# Editing a minibinder against a Weissella MPN domain

The surface this binder covers is built mainly from two helices of the target, an MPN domain-containing protein from Weissella. Nonpolar side chains run across it, with arginines to one side and loops at the edge. The binder, a 77-residue miniprotein, lays its first two helices over this patch. Every structure and effect described here comes from computer prediction, not from measurement.

Target sequence: MTRTEHLIEEYQKQLGYYPQEECWIIFLNSQMNVLGRQLIARGDLTHVTVHPRDVFRGAVAINAYCFIILHNHPSGNKTPSMADLRVARQLMVCGEIMQIHLCDFWILTAHDHYSFHEQGILKKQ

Starting binder: MSERQREIAKRLARALLEALREGDEDFAFFLADLMAQLFGDSGDPNFPDFFTEEEIESLREVLGDDEEIISFLFRRR

At the start, binder helix 1 runs past the target's Val60, Ile97, Met98 and Ile100 and reaches the loop at Asn63 and Ala64. Binder helix 2 lies against the target's Pro52, Arg53, Phe56, Arg57 and Cys94. Each step edits the baseline, meaning the best design so far, and is compared with it.

## Helix 1 and the Asn63 loop

Step 1 changes arginine 4 to tryptophan, and predicted affinity decreases sharply. In the baseline, the binder's Arg4 rests against the target's Asn63 and hydrogen bonds to its side chain and to the backbone of Asn63 and Ala64. The variant cannot be placed reliably on the target. Exposed loop carbonyls suit arginine's flexible reach and multiple hydrogen bond donors, which a rigid indole probably cannot replace.

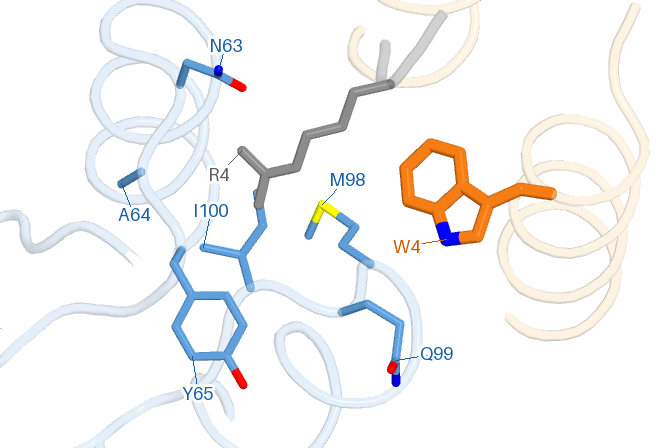
Arginine 4 to tryptophan, overlaid on the baseline pose near the target's Asn63 and Ala64, with the old side chain gray, the new one orange and target residues blue. In every panel, a dashed line is a polar contact in that particular model; a bond that most other predictions lack is treated as absent in the text.

Step 2, arginine 4 to methionine, also gives a large predicted loss, again without a dependable pose. Methionine is long and flexible, but its side chain cannot donate hydrogen bonds to the target's loop. This suggests that the polar tip of arginine matters, and that tryptophan's bulk is not the whole explanation.

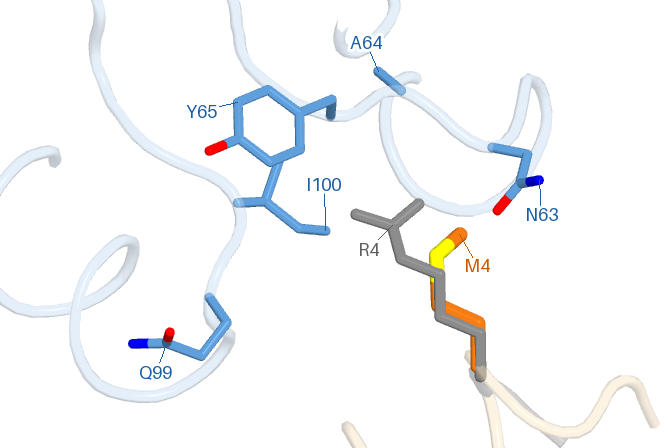
Arginine 4 to methionine, overlaid on the baseline pose beside the target's Asn63, Ala64 and Tyr65.

## Across both helices, from Ile97 to Arg57

Step 3 combines leucine 12 to isoleucine, aspartate 33 to lysine and leucine 38 to phenylalanine. Predicted affinity is far lower. In the baseline, the binder's Leu12 meets the target's Ile97 and Met98, Asp33 grazes the target's Arg53, and Leu38 lies against the target's Phe56 and Arg57. The variant has no trustworthy placement. Lysine could repel Arg53 and the two nonpolar replacements could fit poorly, but their effects cannot be separated.

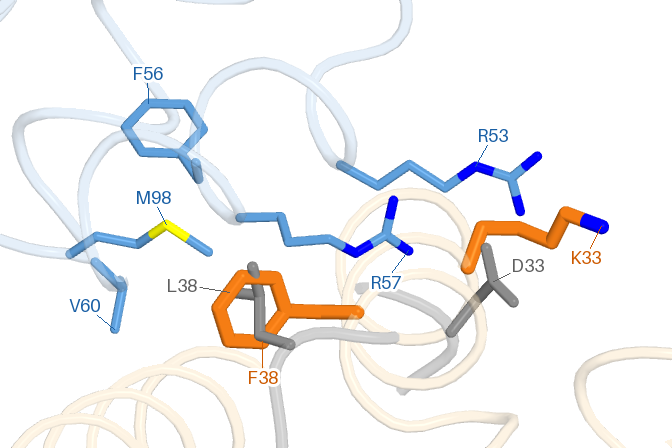
Leucine 38 to phenylalanine and aspartate 33 to lysine, with the target's Arg53, Phe56 and Arg57.

In step 4, arginine 11 to serine, leucine 12 to glutamate and glutamine 37 to tryptophan together bring a large predicted loss. The binder's Arg11 normally hydrogen bonds to the backbone of the target's Glu96 and Ile97 and leans on Ile97 and Gln99, while Gln37 hydrogen bonds to the target's Arg57. The new pose is uncertain. Serine is probably too short to do Arg11's job, and glutamate brings a charge to Leu12's nonpolar site, though neither is tested alone.

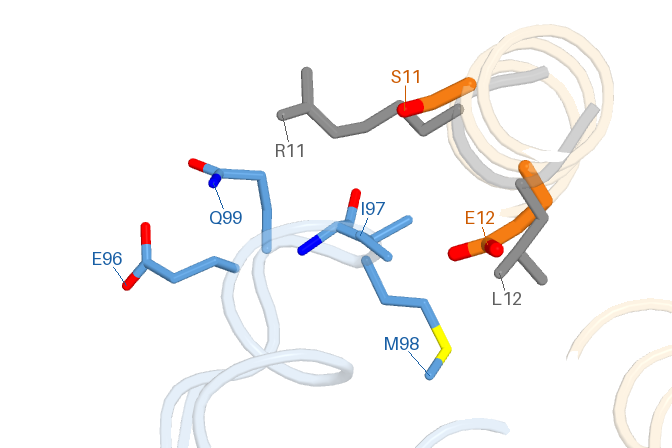
Arginine 11 to serine and leucine 12 to glutamate, overlaid on the baseline pose by the target's Glu96, Ile97, Met98 and Gln99.

Step 5 makes the edits arginine 11 to phenylalanine, leucine 12 to valine and phenylalanine 30 to methionine, and predicted affinity falls steeply. No convincing complex emerges. Phenylalanine cannot make Arg11's hydrogen bonds, valine shortens the reach toward the target's Ile97 and Met98, and methionine replaces a ring that covers the target's Pro52 and Cys94. Any of these could contribute.

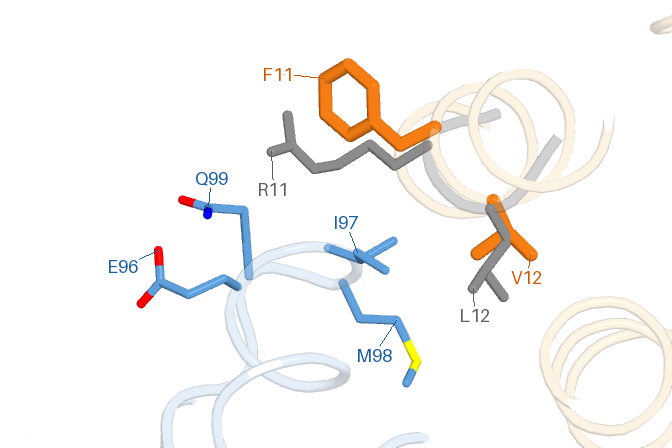
Arginine 11 to phenylalanine and leucine 12 to valine, overlaid on the baseline pose near the target's Ile97, Met98 and Gln99.

## Helix 2 beside Arg53 and Phe56

Step 6 changes leucine 34 to tyrosine, for a large predicted loss. The binder's Leu34 sits in the middle of helix 2's contact face, against the target's Arg53. With tyrosine there, the binder's position becomes unreliable. A plausible reading is that the site has too little room for a long ring tipped with a hydroxyl.

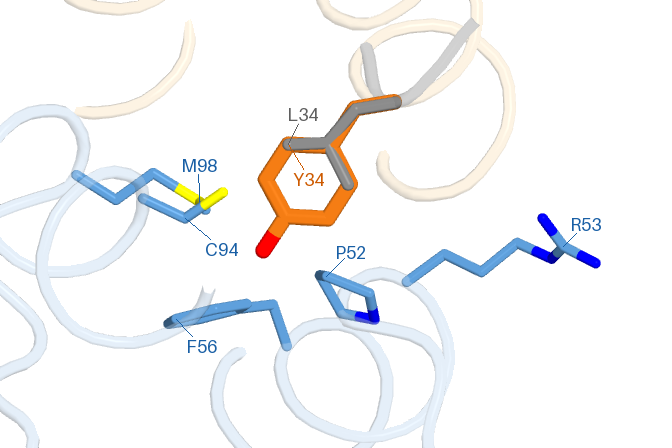
Leucine 34 to tyrosine, overlaid on the baseline pose among the target's Pro52, Arg53, Phe56, Cys94 and Met98.

Step 7 changes leucine 38 to valine, and predicted affinity increases. The binder's Leu38 touches the target's Phe56 and Arg57, whereas Val38 keeps Phe56 and trades Arg57 for Val60. The binder's Phe39 also comes into contact with that valine. The shorter side chain may let the end of helix 2 settle onto a more nonpolar part of the surface. This design becomes the baseline.

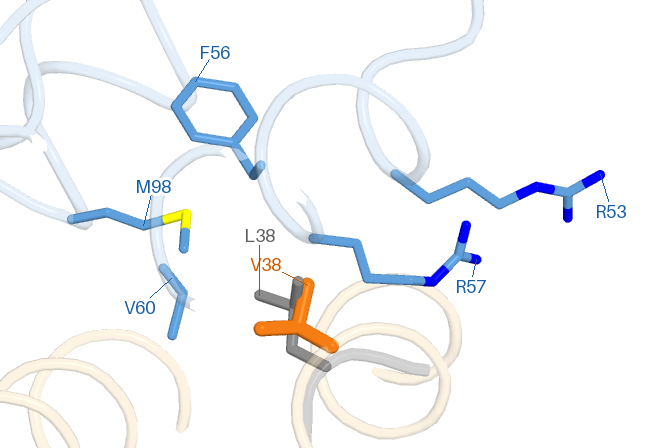
Leucine 38 to valine, beside the target's Phe56, Arg57 and Val60.

## The Met98 patch and its edges

Step 8 brings together isoleucine 8 to leucine, arginine 11 to methionine and leucine 31 to phenylalanine. The result is a large predicted loss. In the baseline, the binder's Ile8 fits against the target's Val60, Met98 and Ile100, Arg11 bonds to the target's backbone at Glu96 and Ile97, and Leu31 only brushes Ile97. The variant finds no reliable pose. Losing Arg11's hydrogen bonds is one possible cause, alongside altered shape at the other two positions.

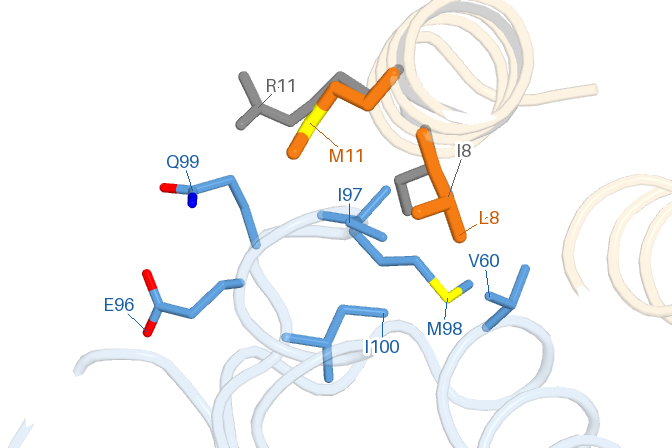
Arginine 11 to methionine and isoleucine 8 to leucine, overlaid on the baseline pose around the target's Val60, Ile97, Met98 and Ile100.

With leucine 34 to serine in step 9, predicted affinity is much lower. In this baseline the binder's Leu34 contacts the target's Arg53 and Cys94, and the serine variant cannot be positioned with confidence. A small polar side chain probably leaves that surface poorly covered. Together with the tyrosine result, this points to a need for a nonpolar side chain of moderate size.

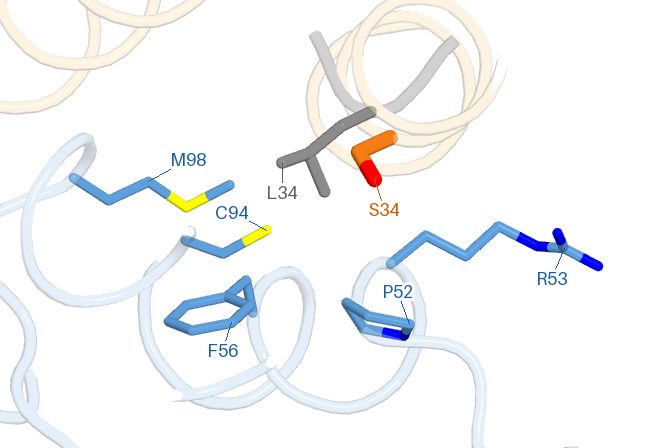
Leucine 34 to serine, with the target's Pro52, Arg53, Phe56 and Cys94.

Step 10 tries arginine 4 to tryptophan on the Val38 baseline, and predicted affinity again drops sharply. This time there is a pose to inspect. The binder's Trp4 lies against the target's Val60, Asn63 and Ile100, but the hydrogen bonds to Asn63 and the Ala64 backbone are gone. The binder's Arg11 also loses its bonds to the target's Glu96 and Ile97 backbone. It gains contact with the target's Met98, as Val38 does with Arg57, yet the added packing apparently cannot make up for the missing polar anchors.

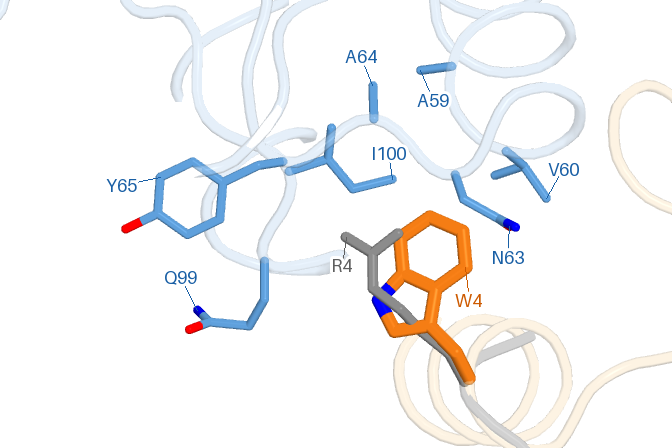
Arginine 4 to tryptophan, among the target's Val60, Asn63, Ala64 and Ile100.

Step 11 combines arginine 11 to lysine, leucine 12 to asparagine and leucine 34 to glutamate, giving a large predicted loss. The binding arrangement is again unresolved. Lysine keeps Arg11's charge but has a different hydrogen bonding geometry. The other edits put polar groups where the binder's Leu12 meets the target's Met98 and Leu34 meets the target's Arg53 and Cys94. Lost nonpolar contact could be enough, so this does not show whether lysine alone is tolerated.

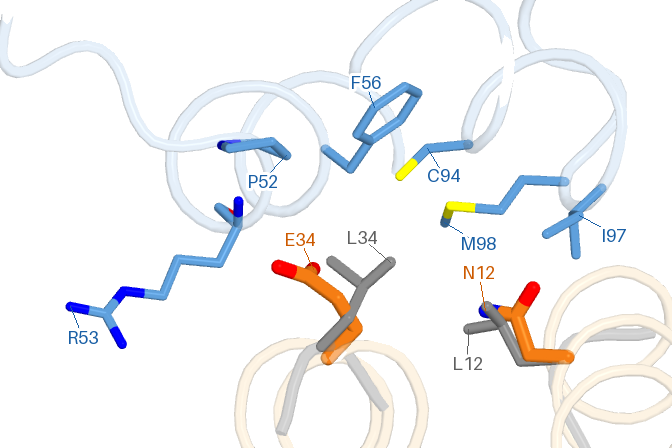
Leucine 34 to glutamate and leucine 12 to asparagine, overlaid on the baseline pose near the target's Arg53, Cys94, Ile97 and Met98.

## The face of helix 2 and its surroundings

Step 12 combines phenylalanine 30 to leucine, leucine 34 to valine and glutamine 37 to histidine, for a predicted gain. The binder's Leu30 keeps the old contacts with the target's Pro52 and Cys94 and adds Gln90. Val34 shifts from the target's Arg53 and Cys94 to Pro52 and Met98. His37 still touches the target's Arg53 and bonds through its own backbone to Arg57, although glutamine's side-chain hydrogen bond is lost.

Elsewhere, the binder's Phe27 and Leu31 now rest on the target's Ile97, and Asp33 closes in on Arg53, with which it forms a salt bridge. The binder's Ile8 loses the target's Ile100, and Phe39 loses Val60. Smaller side chains at 30 and 34 may let helix 2 seat more snugly, but no single edit can take the credit. All three carry forward into the new baseline.

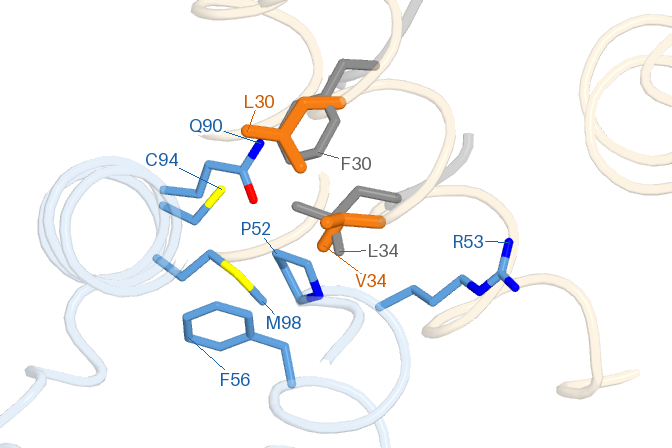
Leucine 34 to valine and phenylalanine 30 to leucine, with the target's Pro52, Gln90, Cys94 and Met98.

Step 13 makes the edits phenylalanine 27 to leucine, glycine 43 to histidine and isoleucine 70 to methionine, and predicted affinity is about the same. The binder's Phe27 covers the target's Val93 and Ile97, while Leu27 only skims Val93. Binder positions 43, in a loop, and 70, in helix 4, have no lasting target contact before or after. The ring at 27 appears dispensable, and the baseline stands.

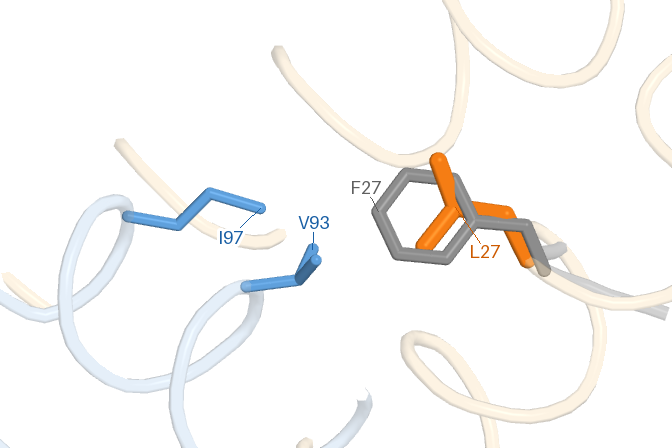
Phenylalanine 27 to leucine, near the target's Val93 and Ile97.

In step 14, alanine 15 to glycine leaves predicted affinity essentially unchanged. Removing the methyl group from this helix 1 position leaves only a faint contact with the target's Ile97, while the binder's Arg4 gains a hydrogen bond to the target's Asn63 backbone. Either the methyl contributes little or the changes offset each other. Alanine stays.

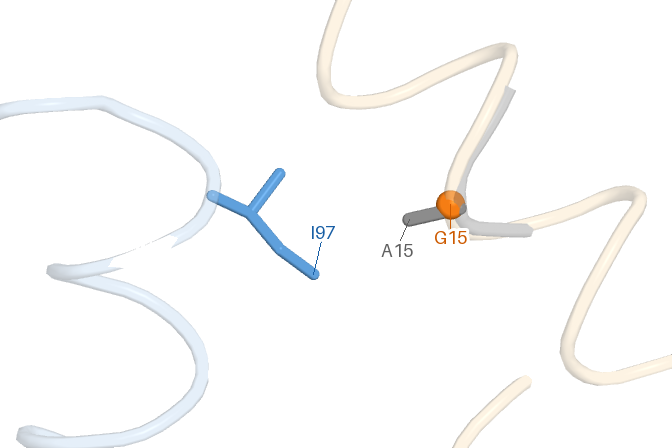
Alanine 15 to glycine, beside the target's Ile97.

Step 15, phenylalanine 29 to arginine, yields no clear predicted gain or loss. Neither side chain at this helix 2 position keeps contact with the target, which probably explains why such a large change in chemistry matters so little. The edit is not kept.

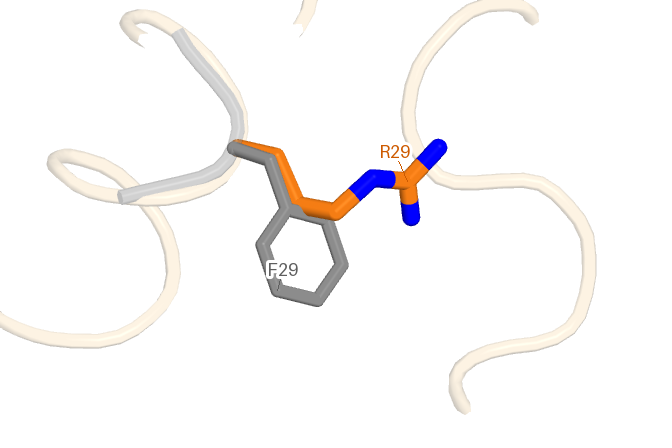
Phenylalanine 29 to arginine, with no target residue close enough to be drawn.

Step 16 combines phenylalanine 27 to histidine, aspartate 33 to glutamate and valine 34 to isoleucine, and predicted affinity holds roughly level. The binder's His27 makes only light contact with the target's Val93 and Ile97, and Glu33 preserves the salt bridge to Arg53. Ile34 keeps the target's Pro52 and Met98 and adds Arg53, Phe56 and Cys94, while His37 gains a hydrogen bond to the target's Asp54. The extra contacts bring no net predicted benefit, so the baseline remains.

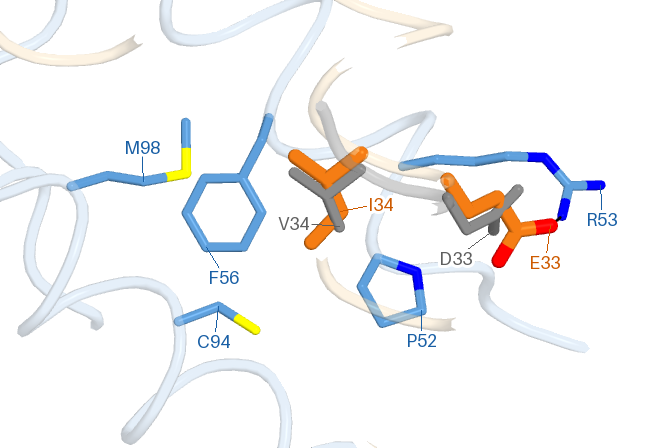
Valine 34 to isoleucine and aspartate 33 to glutamate, among the target's Pro52, Arg53, Phe56, Cys94 and Met98.

Step 17 changes aspartate 33 to tryptophan, and predicted affinity decreases. The binder's Asp33 lies against the target's Arg53 and pairs with its charge, whereas Trp33 hardly reaches it. Since glutamate keeps that pairing in a design that holds level, the missing negative charge is the likely cause.

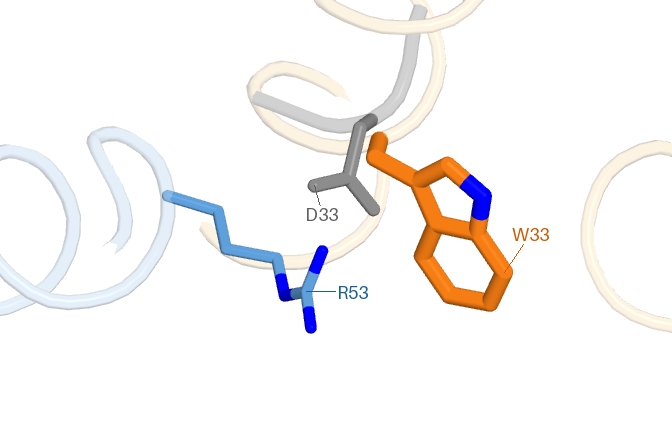
Aspartate 33 to tryptophan, next to the target's Arg53.

## Met98, Ile97 and Phe56

Step 18 combines isoleucine 8 to tryptophan, arginine 11 to threonine and valine 38 to lysine, and the predicted loss is large. In the baseline, the binder's Ile8 touches the target's Met98, Arg11 bonds to the target's Ile97 backbone, and Val38 sits on the target's Phe56 and Val60. No credible pose remains. Crowding at 8, a lost hydrogen bond at 11 and a charge on nonpolar surface at 38 are all plausible causes.

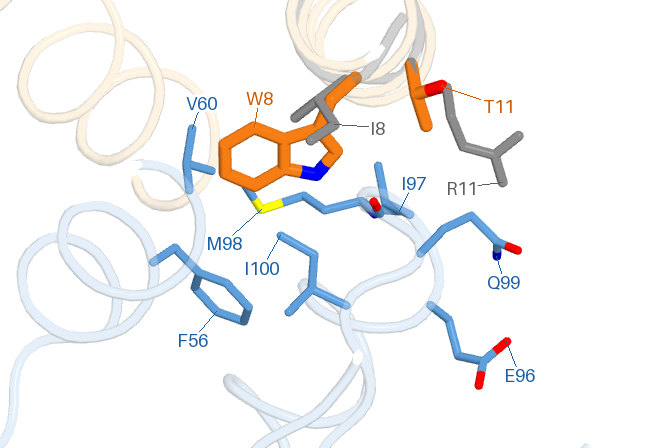
Isoleucine 8 to tryptophan and arginine 11 to threonine, overlaid on the baseline pose near the target's Ile97, Met98 and Gln99.

## What this surface asks of a binder

The best design is the one from step 12, carrying Leu30, Val34, His37 and Val38. Its predicted affinity is far higher than that of the starting design, and its interface is modelled with confidence.

Final binder: MSERQREIAKRLARALLEALREGDEDFAFLLADVMAHVFGDSGDPNFPDFFTEEEIESLREVLGDDEEIISFLFRRR

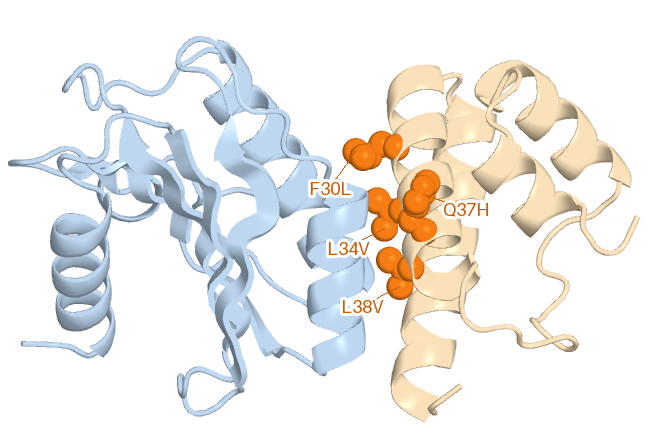
The whole final complex, with the target pale blue, the binder pale orange and the side chains that differ from the start as orange spheres.

On helix 1, the predictions favor arginine at position 4, hydrogen bonding to the target's Asn63 and Ala64. They also support keeping the binder's Ile8, Arg11 and Leu12 against the target's Ile97, Met98 and Gln99, although those three positions are edited only in combinations.

On helix 2, the predictions favor compact nonpolar side chains: valine at 38 over the target's Phe56 and Val60, valine or isoleucine at 34 by Pro52 and Met98, and leucine at 30 by Pro52 and Cys94. The choices at 30 and 34, like histidine at 37, rest on grouped edits. An acidic residue at 33 suits the target's Arg53, while binder positions 15, 27, 29, 43 and 70 appear tolerant of the replacements tried.

The predictions argue against trading the hydrogen bonds at 4 or the salt bridge at 33 for nonpolar bulk, and against a large ring or a small polar side chain at 34. With less certainty, they also discourage polar or charged residues at 12 and 38.